# Nanobody mutations against a TetR family regulator

The target is a TetR family transcriptional regulator from Sediminispirochaeta.

Target sequence: MSSRPLISACALKLFAERGYDAVGVQEIVDAAGITKPSLYHHFGSKKGLLEQLIAPLFQEVNEALARAASYHHDLPRNLDQAAACFFSFAEKQPLFSRLMLSMIHAPLKSEARLVVQPWLEEQYHTFENLFRLASGDHGNMKGRSKPFAATFLGMLHTYVSLFLDGNTDFDERVRHEAVRQFSYGIYS

Starting nanobody, numbered sequentially along the chain: QVQLVESGGGSVQAGGSLRLSCAASGVTKYILLLGWFRQAPGKQREFVAAIWRFIPRTYYADSVKGRFTITRDNAKNTMYLQMDSLKPEDTAVYYCNALDLRFGSPITEYWGQGTQVTVSS

Folding the sequences together gives this model.
């Protein structure tokens, strides 16, 4: 009896440890104790397995970011809450967070990059929209939403990388300092 | 050390309900997938349900879909299986299972000792 949850767990671990392109279907089925026909029955392909694996994970984090970035005339609160939810997700999902970072940095036309791209664009647009709305209250920010979004998202990804490498913990002090450093650049 | 302890088993008439619990101790942040399996006398152990610990994604065997519901309470490190509309065919020893998905190590499985569920006609 094959199990979709076991296949998903083995694939997540292998993809996170070695990168998506380096992992063959035979390695996944061997780790899960099943056959290639069984994997193809459940997922259609290695790409289908990746898509089905990451979709609920990205849906959860991106929905949390969208809620945190809902603008009600308090940009500092939005930035703090967005960082808090993103870091909390990385603490709870370290394998997925490693896989996400590897896919974001994969070669531009690779299968991993094409699969992750819509999810990354959703994150970017969430913050772009936040800064665009905030520019209505902070005139000095007008016309700068795209670089602000790129820089803020890049900061979040960088801190997740530091955490995964054991170079930081995500306590309240680390989060507040990261957001504070970013904020000096946008309020000036 | 990770330890899993099932409870809530018992006897019930067909059509009835039971709620199984699996209390976990020694759980690390790398325990990411939780599940229920069952084994009837003379049969192989079979998958029943699974849940990811930190995302809302569940899996069910076809034979229990719509009747069983898996949930978890991460604050208590406890997983639950609500079993409704029970049938005699659901009679088995039910085992909870947890997978350790630590980066850089082989997948480790942990199993409970099992709890008997008996459904009489």
């Amino acid at each position: 009896m094959s199990s979709r949850p076991l296949i998903s767990a083995c694939a997540l671990k292998l993809f996170a440890e070695r990168g998506y392109d380096a992992v063959g279907v035979q390695e996944i089925v061997d780790a899960a104790g099943i056959t290639k026909p069984s994997l193809y029955h459940h997922f259609g392909s290695k790409k289908g397995l990746l898509e089905q694996l990451i979709a609920p994970l990205f849906q959860e984090v991106n929905e949390a970011l969208a809620r945190a970035a809902s603008y009600h005339h308090d940009l500092p609160r939005n930035l703090d809450q967005a960082a808090a939810c993103f870091f909390s997700f990385a603490e709870k999902q370290p394998l997925f967070s490693r896989l996400m970072l590897s896919m974001i940095h994969a070669p531009l036309k690779s299968e991993a990059r094409l699969v992750v791209q819509p999810w990354l664009e959703e994150q970017y647009h969430t913050f772009e929209n936040l800064f665009r709305l905030a520019s209505g209250d902070h005139g000095n920010m007008k016309g700068r939403s795209k670089p602000f979004a790129a820089t803020f998202l890049g900061m979040l990804h960088t801190y997740v990388s530091l955490f995964l490498d054991g170079n930081t913990d995500f306590d309240e002090r680390v989060r507040h300092e990261a957001v504070r450093q970013f904020s000096y650049g946008i309020y000036s | 050390q990770v330890q899993l302890v099932e409870s809530g088993g018992g006897s019930v008439q067909a059509g009835g309900s039971l709620r199984l619990s699996c209390a976990a101790s020694g759980v690390t942040k790398y325990i990411l997938l939780l599940g229920w399996f069952r084994q009837a006398p003379g049969k192989q152990r079979e998958f029943v349900a699974a849940i990811w610990r930190f995302i809302p994604r569940t899996y069910y065997a076809d034979s229990v879909k719509g009747r069983f519901t898996i949930t978890r309470d991460n604050a208590k490190n406890t997983m639950y299986l609500q079993m409704d509309s029970l049938k005699p065919e659901d009679t088995a020893v039910y085992y909870c299972n947890a997978l350790d998905l630590r980066f850089g190590s082989p997948i480790t499985e942990y199993w409970g000792q099992g709890t008997q569920v008996t459904v009489s006609s």

All structures here are computed models, and the binding outcomes are predictions drawn from them, not measurements.

## Candidate 1: W52I

The starting nanobody is the first incumbent, the design against which a candidate is compared. Its CDR2 residue W52 rests on target S8, A9 and L12. With isoleucine there, the nanobody is predicted to bind worse, and W52 stays. I52 loses those contacts and only grazes target Q93. The smaller side chain probably cannot cover the helical surface that the broad indole ring spans.

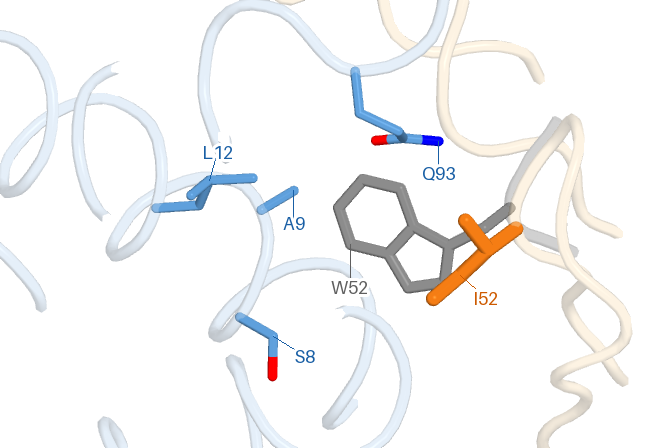
W52I near target S8, A9, L12 and Q93, with the old side chain in gray, the new one in orange and target residues in blue. In every panel, a dashed line is a polar contact in that particular model; only those that persist from model to model count as bonds in the text.

## Candidate 2: I31N

I31, in the nanobody's CDR1, has no consistent contact with the target. Changing it to asparagine is expected to hurt, so the incumbent stands. N31 brushes target K92, Q93 and P94. A polar amide near the interface without a firm hydrogen-bond partner may be a liability, though such faint contacts explain little.

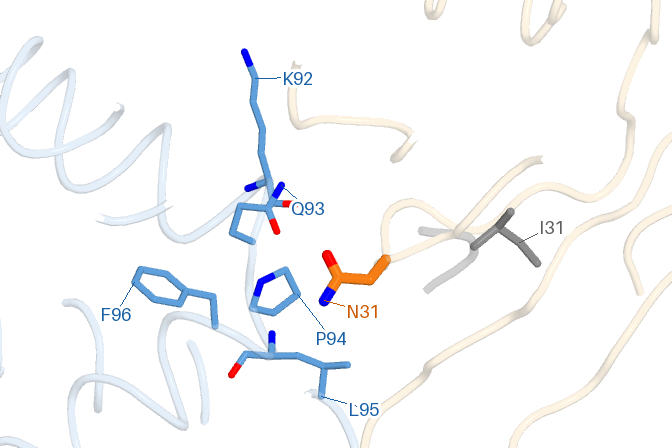
I31N near target K92, Q93 and P94, with the old binder overlaid on the new pose.

## Candidate 3: F103V

The nanobody's F103, in CDR3, lies against target E17, L95 and R98. Valine is predicted to be harmless but no improvement, and is not adopted. V103 keeps E17 and L95 but no longer reaches R98, while nanobody L32 and L101 pick up target L95. The aromatic ring appears dispensable.

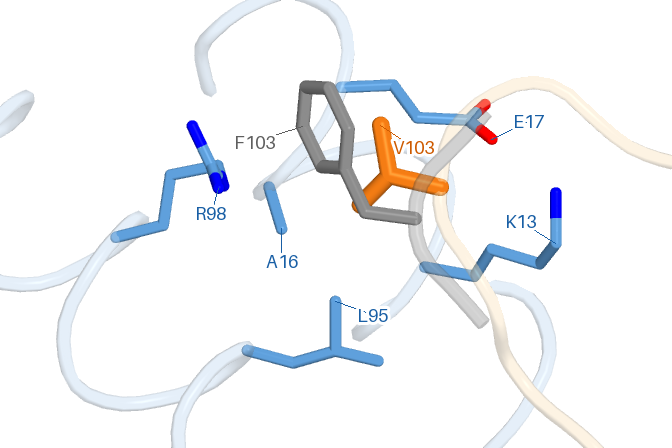
F103V beside target E17, L95 and R98.

## Candidate 4: S105N

S105, also in CDR3, hydrogen-bonds through its backbone to target K13. The asparagine candidate is predicted to bind about as well as the incumbent, which remains in place. N105 makes the same bond, and new contacts from CDR1 to target P94 and L95 bring no net benefit. A main-chain interaction is plausibly indifferent to this exchange of small polar side chains.

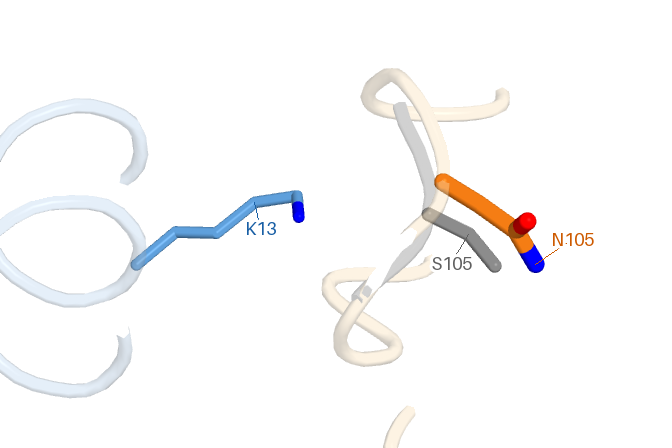
S105N beside target K13.

## Candidate 5: Y59L

In CDR2, Y59 packs against target R4 and P5. Leucine is predicted to be very harmful and is rejected. The candidate cannot be placed reliably on the target, so its contacts are unknown. Aromatic rings pack well against proline, and a branched aliphatic group may be a poor replacement for tyrosine's flat face.

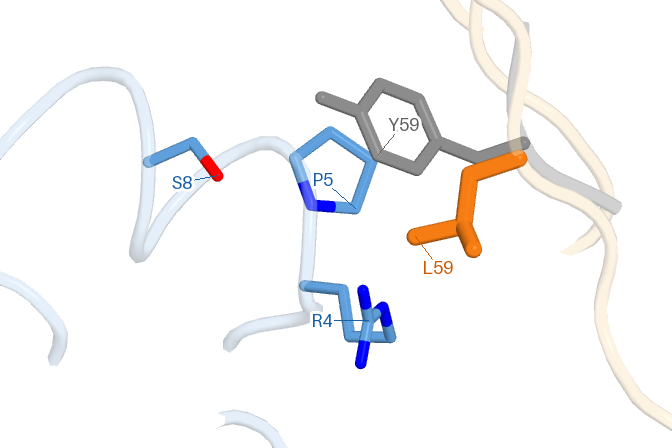
Y59L beside target R4, P5 and S8.

## Candidate 6: F103Y

This mutation adds a hydroxyl to nanobody F103, whose ring meets target E17, L95 and R98. It is expected neither to help nor to hurt, and the incumbent is unchanged. Y103 touches the same residues. Together with the valine result, this suggests that the site accepts varied neutral side chains without favoring any of them.

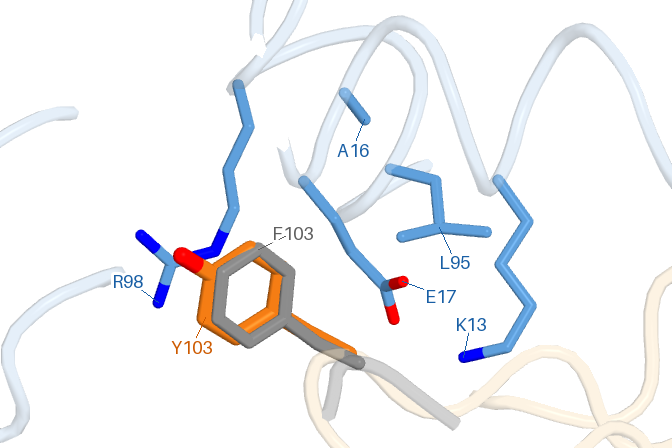
F103Y beside target E17, L95 and R98.

## Candidate 7: I107K

The CDR3 residue I107 sits against target C10 and K13. With lysine in its place, the nanobody is predicted to bind much worse, so I107 is retained. Modeling yields no dependable pose. The likely cost is twofold: a nonpolar contact is given up, and a positive charge is brought close to the target's own lysine.

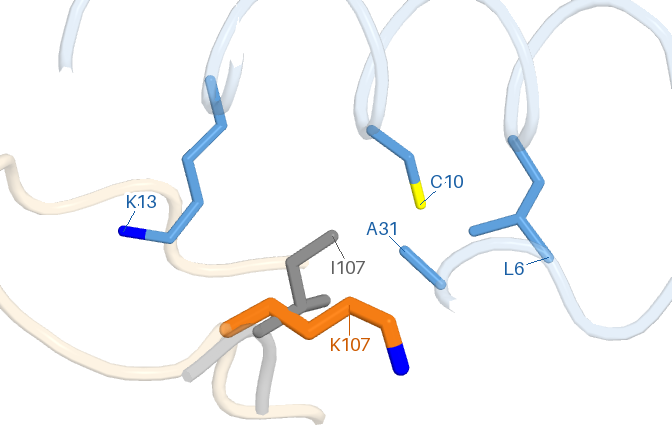
I107K near target L6, C10, K13 and A31.

## Candidate 8: L33N

L33, in CDR1, contacts target P5. Asparagine is expected to hurt severely and is not carried forward. The candidate's position on the target is uncertain. Proline offers a nonpolar ring and no backbone NH, so an amide pressed against it would probably lose water without gaining a good partner.

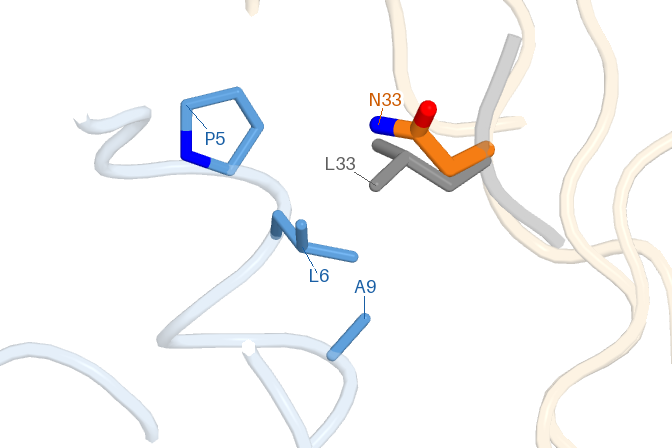
L33N near target P5, L6 and A9, with the variant overlaid on the earlier design's pose.

## Candidate 9: L101Y

The nanobody's L101, in CDR3, covers target A9. The tyrosine candidate is predicted to bind far worse, leaving the incumbent in place. No trustworthy complex emerges. Alanine's small side chain lets a partner approach the helix closely, and the space that suits leucine may not admit a long, rigid ring.

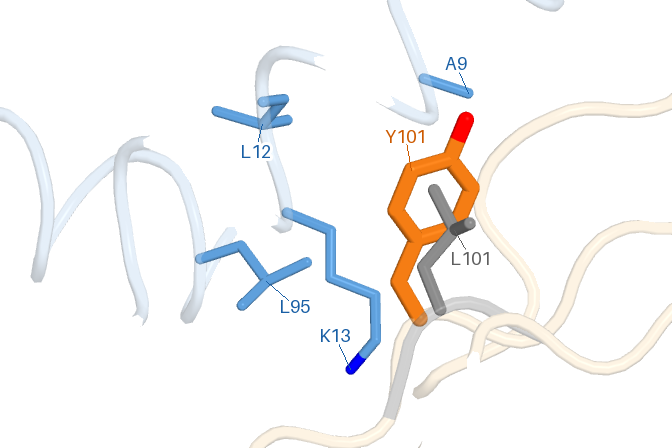
L101Y near target A9, L12, K13 and L95.

## Candidate 10: A50T

A50, in CDR2, is another nanobody residue in contact with target P5. Threonine is predicted to be strongly harmful and is discarded. Here too the model fails to settle on a reliable pose. The branched, partly polar side chain may crowd the proline, which nanobody L33, F47 and Y59 also surround.

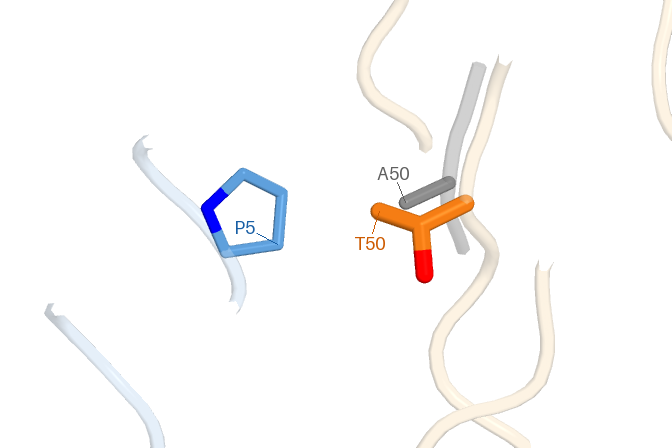
A50T beside target P5.

## Candidate 11: F103E

Glutamate replaces nanobody F103, which contacts target E17, L95 and R98. This mutation is predicted to be helpful, and the candidate becomes the incumbent. E103 preserves that packing and adds a salt bridge to R98. Elsewhere, nanobody K29 and F37 reach target P94 and M1. Charge pairing is the likely source of the gain, since neither valine nor tyrosine could offer it, and it seems to outweigh any repulsion from target E17.

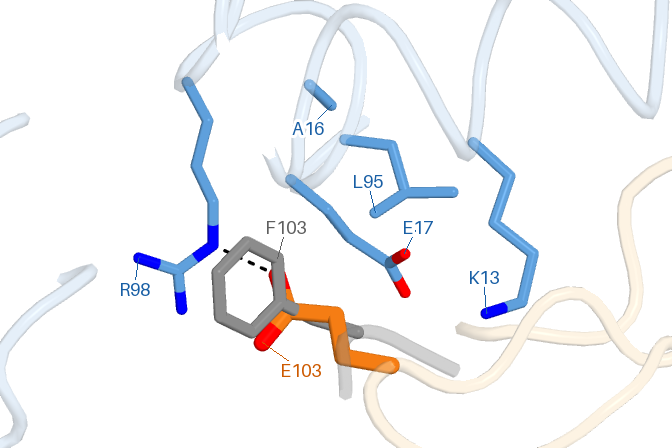
F103E beside target E17, L95 and R98.

## Candidate 12: R57V

In the incumbent, CDR2 residue R57 hydrogen-bonds to the backbone of target Q52. The valine candidate is predicted to bind better, and R57V is carried forward with F103E. V57 gives up the bond and packs against target P56. Nanobody I55 gains contact with target E60, while K29 and F54 lose target P94 and Q93. A compact nonpolar group may suit the proline surface better than a flexible, charged one whose hydrogen bond competes with water.

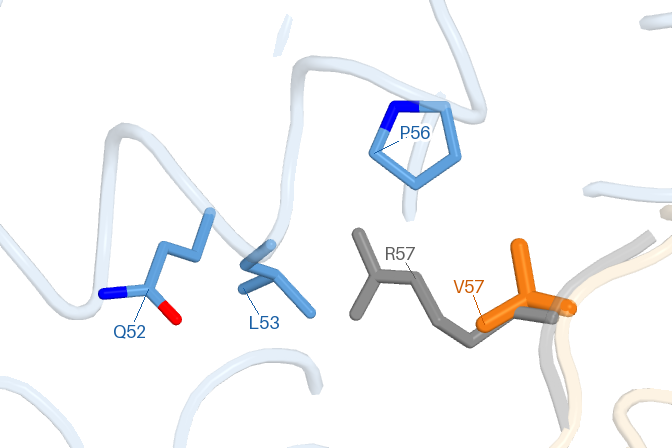
R57V near target Q52, L53 and P56.

## Candidate 13: L101R

Nanobody L101 now touches both A9 and L95 of the target. Arginine is expected to hurt badly, and the incumbent keeps its leucine. The candidate has no credible docked arrangement. Like tyrosine, arginine may be too large for this nonpolar site, and its charge would also lie near target K13.

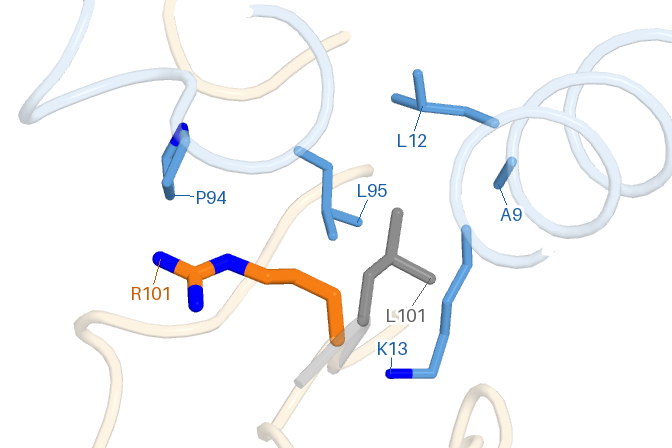
L101R near target A9, L12, K13 and L95.

## Candidate 14: Y59A

This mutation removes the ring of nanobody Y59, which rests on target R4 and P5. The candidate is predicted to bind much worse and is dropped. A59 still touches P5 but loses R4, and nanobody F47 and L101 lose target M1 and L95. As with leucine, the result suggests that nonpolar character alone cannot replace the tyrosine.

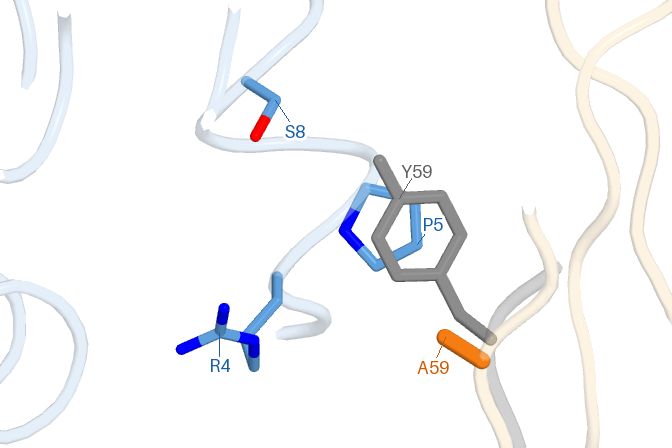
Y59A beside target R4, P5 and S8.

## Candidate 15: I31N

Asparagine is tried again at nanobody I31, which still lacks a stable target contact, now alongside F103E and R57V. It is predicted to be very helpful, and this candidate becomes the incumbent. N31 hydrogen-bonds to Q93 in a target loop, and the pose shifts. Nanobody L33 and F37 gain target L6, and I55 gains target F89. Contacts from nanobody Y30, F47 and A50 to target P94, M1 and P5, respectively, are lost.

The same mutation was expected to hurt in the starting design. The intervening mutations may allow a pose in which the amide finds its partner, but the contribution of each is not isolated, nor is the hydrogen bond separated from the repacking.

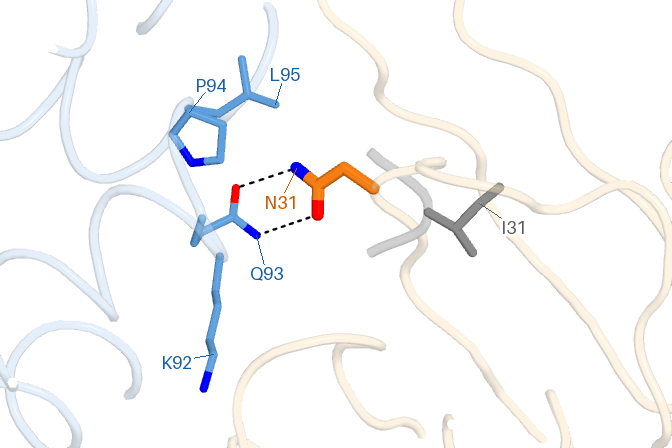
I31N beside target K92, Q93, P94 and L95.

## Candidate 16: Y59H

In the shifted pose, nanobody Y59 contacts target P5 and P56. Histidine is predicted to be highly harmful, so tyrosine stays. H59 retains only P5. The recently gained contacts with target L6 and F89 disappear, while nanobody K29 and Y30 move onto the P94–L95 region. An aromatic ring is apparently not enough: like leucine and alanine, histidine may lack the reach and breadth of tyrosine.

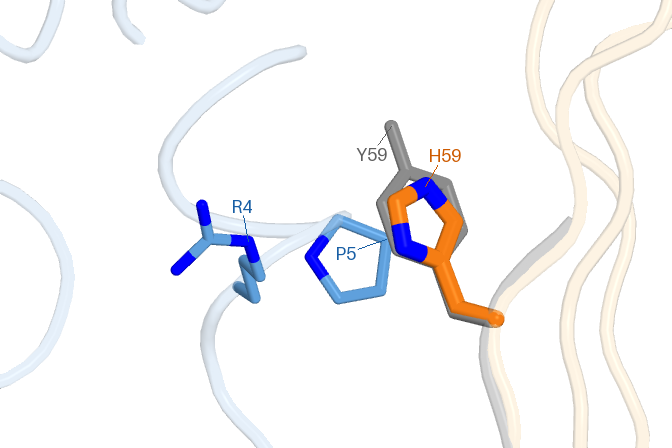
Y59H near target R4 and P5, with the old binder overlaid on the new pose.

## Candidate 17: L99F

The incumbent's L99, in CDR3, lies against target L6. Phenylalanine is expected to hurt and is not kept. F99 extends across target L6, A9 and C10, but nanobody W52 loses its contact with A9. The larger ring may gain surface at the expense of a neighbor's fit.

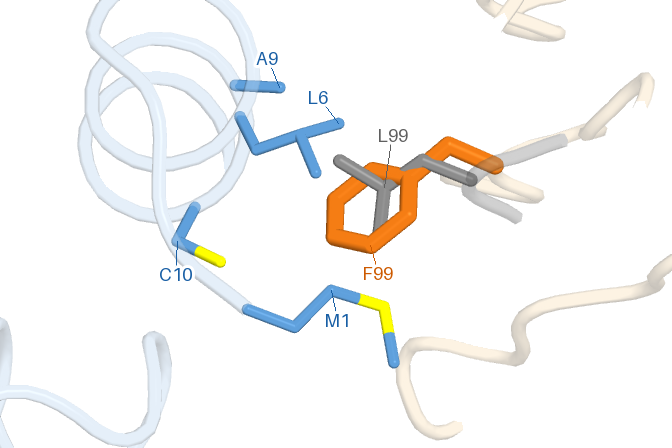
L99F near target L6, A9 and C10.

## Candidate 18: L101Y

Tyrosine is retested at nanobody L101, which in this incumbent contacts target A9 and K13. Once again the candidate is predicted to bind far worse, and it is rejected. Y101 meets target A9, L12 and L95. Nanobody A50, W52 and I55 gain contacts, but L33 and F37 lose target L6, and F47 loses target S3. The added bulk probably displaces the nanobody from its favored position, consistent with both earlier mutations here.

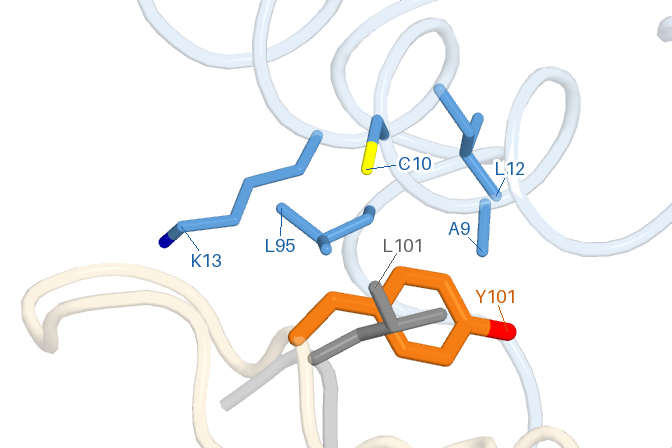
L101Y near target A9, L12, K13 and L95.

## The final design

The best design is candidate 15, which carries I31N, R57V and F103E. It is predicted to bind much better than the starting nanobody, and its interface is modeled with confidence.

Final sequence: QVQLVESGGGSVQAGGSLRLSCAASGVTKYNLLLGWFRQAPGKQREFVAAIWRFIPVTYYADSVKGRFTITRDNAKNTMYLQMDSLKPEDTAVYYCNALDLREGSPITEYWGQGTQVTVSS

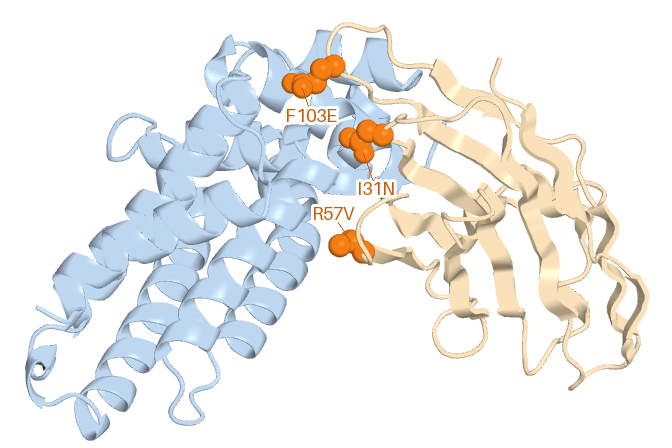
The final complex, with the target in pale blue, the binder in pale orange and the side chains that differ from the start as orange spheres.

## What the predictions favor for this target

The predictions favor a close, largely nonpolar fit around the target's N-terminal helix. Nanobody L33, F47 and Y59 gather around target P5, while L33, F37 and L99 cover target L6. Nanobody W52, L101 and I107 continue along target A9, C10, L12 and K13. The preferred side chains are tryptophan at 52, tyrosine at 59, leucine at 33, 99 and 101, isoleucine at 107 and a small alanine at 50.

Around this core, the models favor an acidic residue at nanobody position 103 to pair with target R98, and valine at 57 against target P56, L57 and E60. Asparagine at 31 is favored when it can hydrogen-bond to target Q93, as it does with F103E and R57V present. The CDR3 backbone at 102, 104 and 105 bonds to target K13 and E17, and position 105 accepts serine or asparagine.

The predictions argue against smaller side chains at nanobody positions 52 and 59, added bulk at 50, 99 and 101, a polar group at 33, and positive charge at 101 or 107 near target K13. They also favor judging each mutation in its current background, since extra contacts can accompany a poorer fit and the same change can have opposite effects in different designs.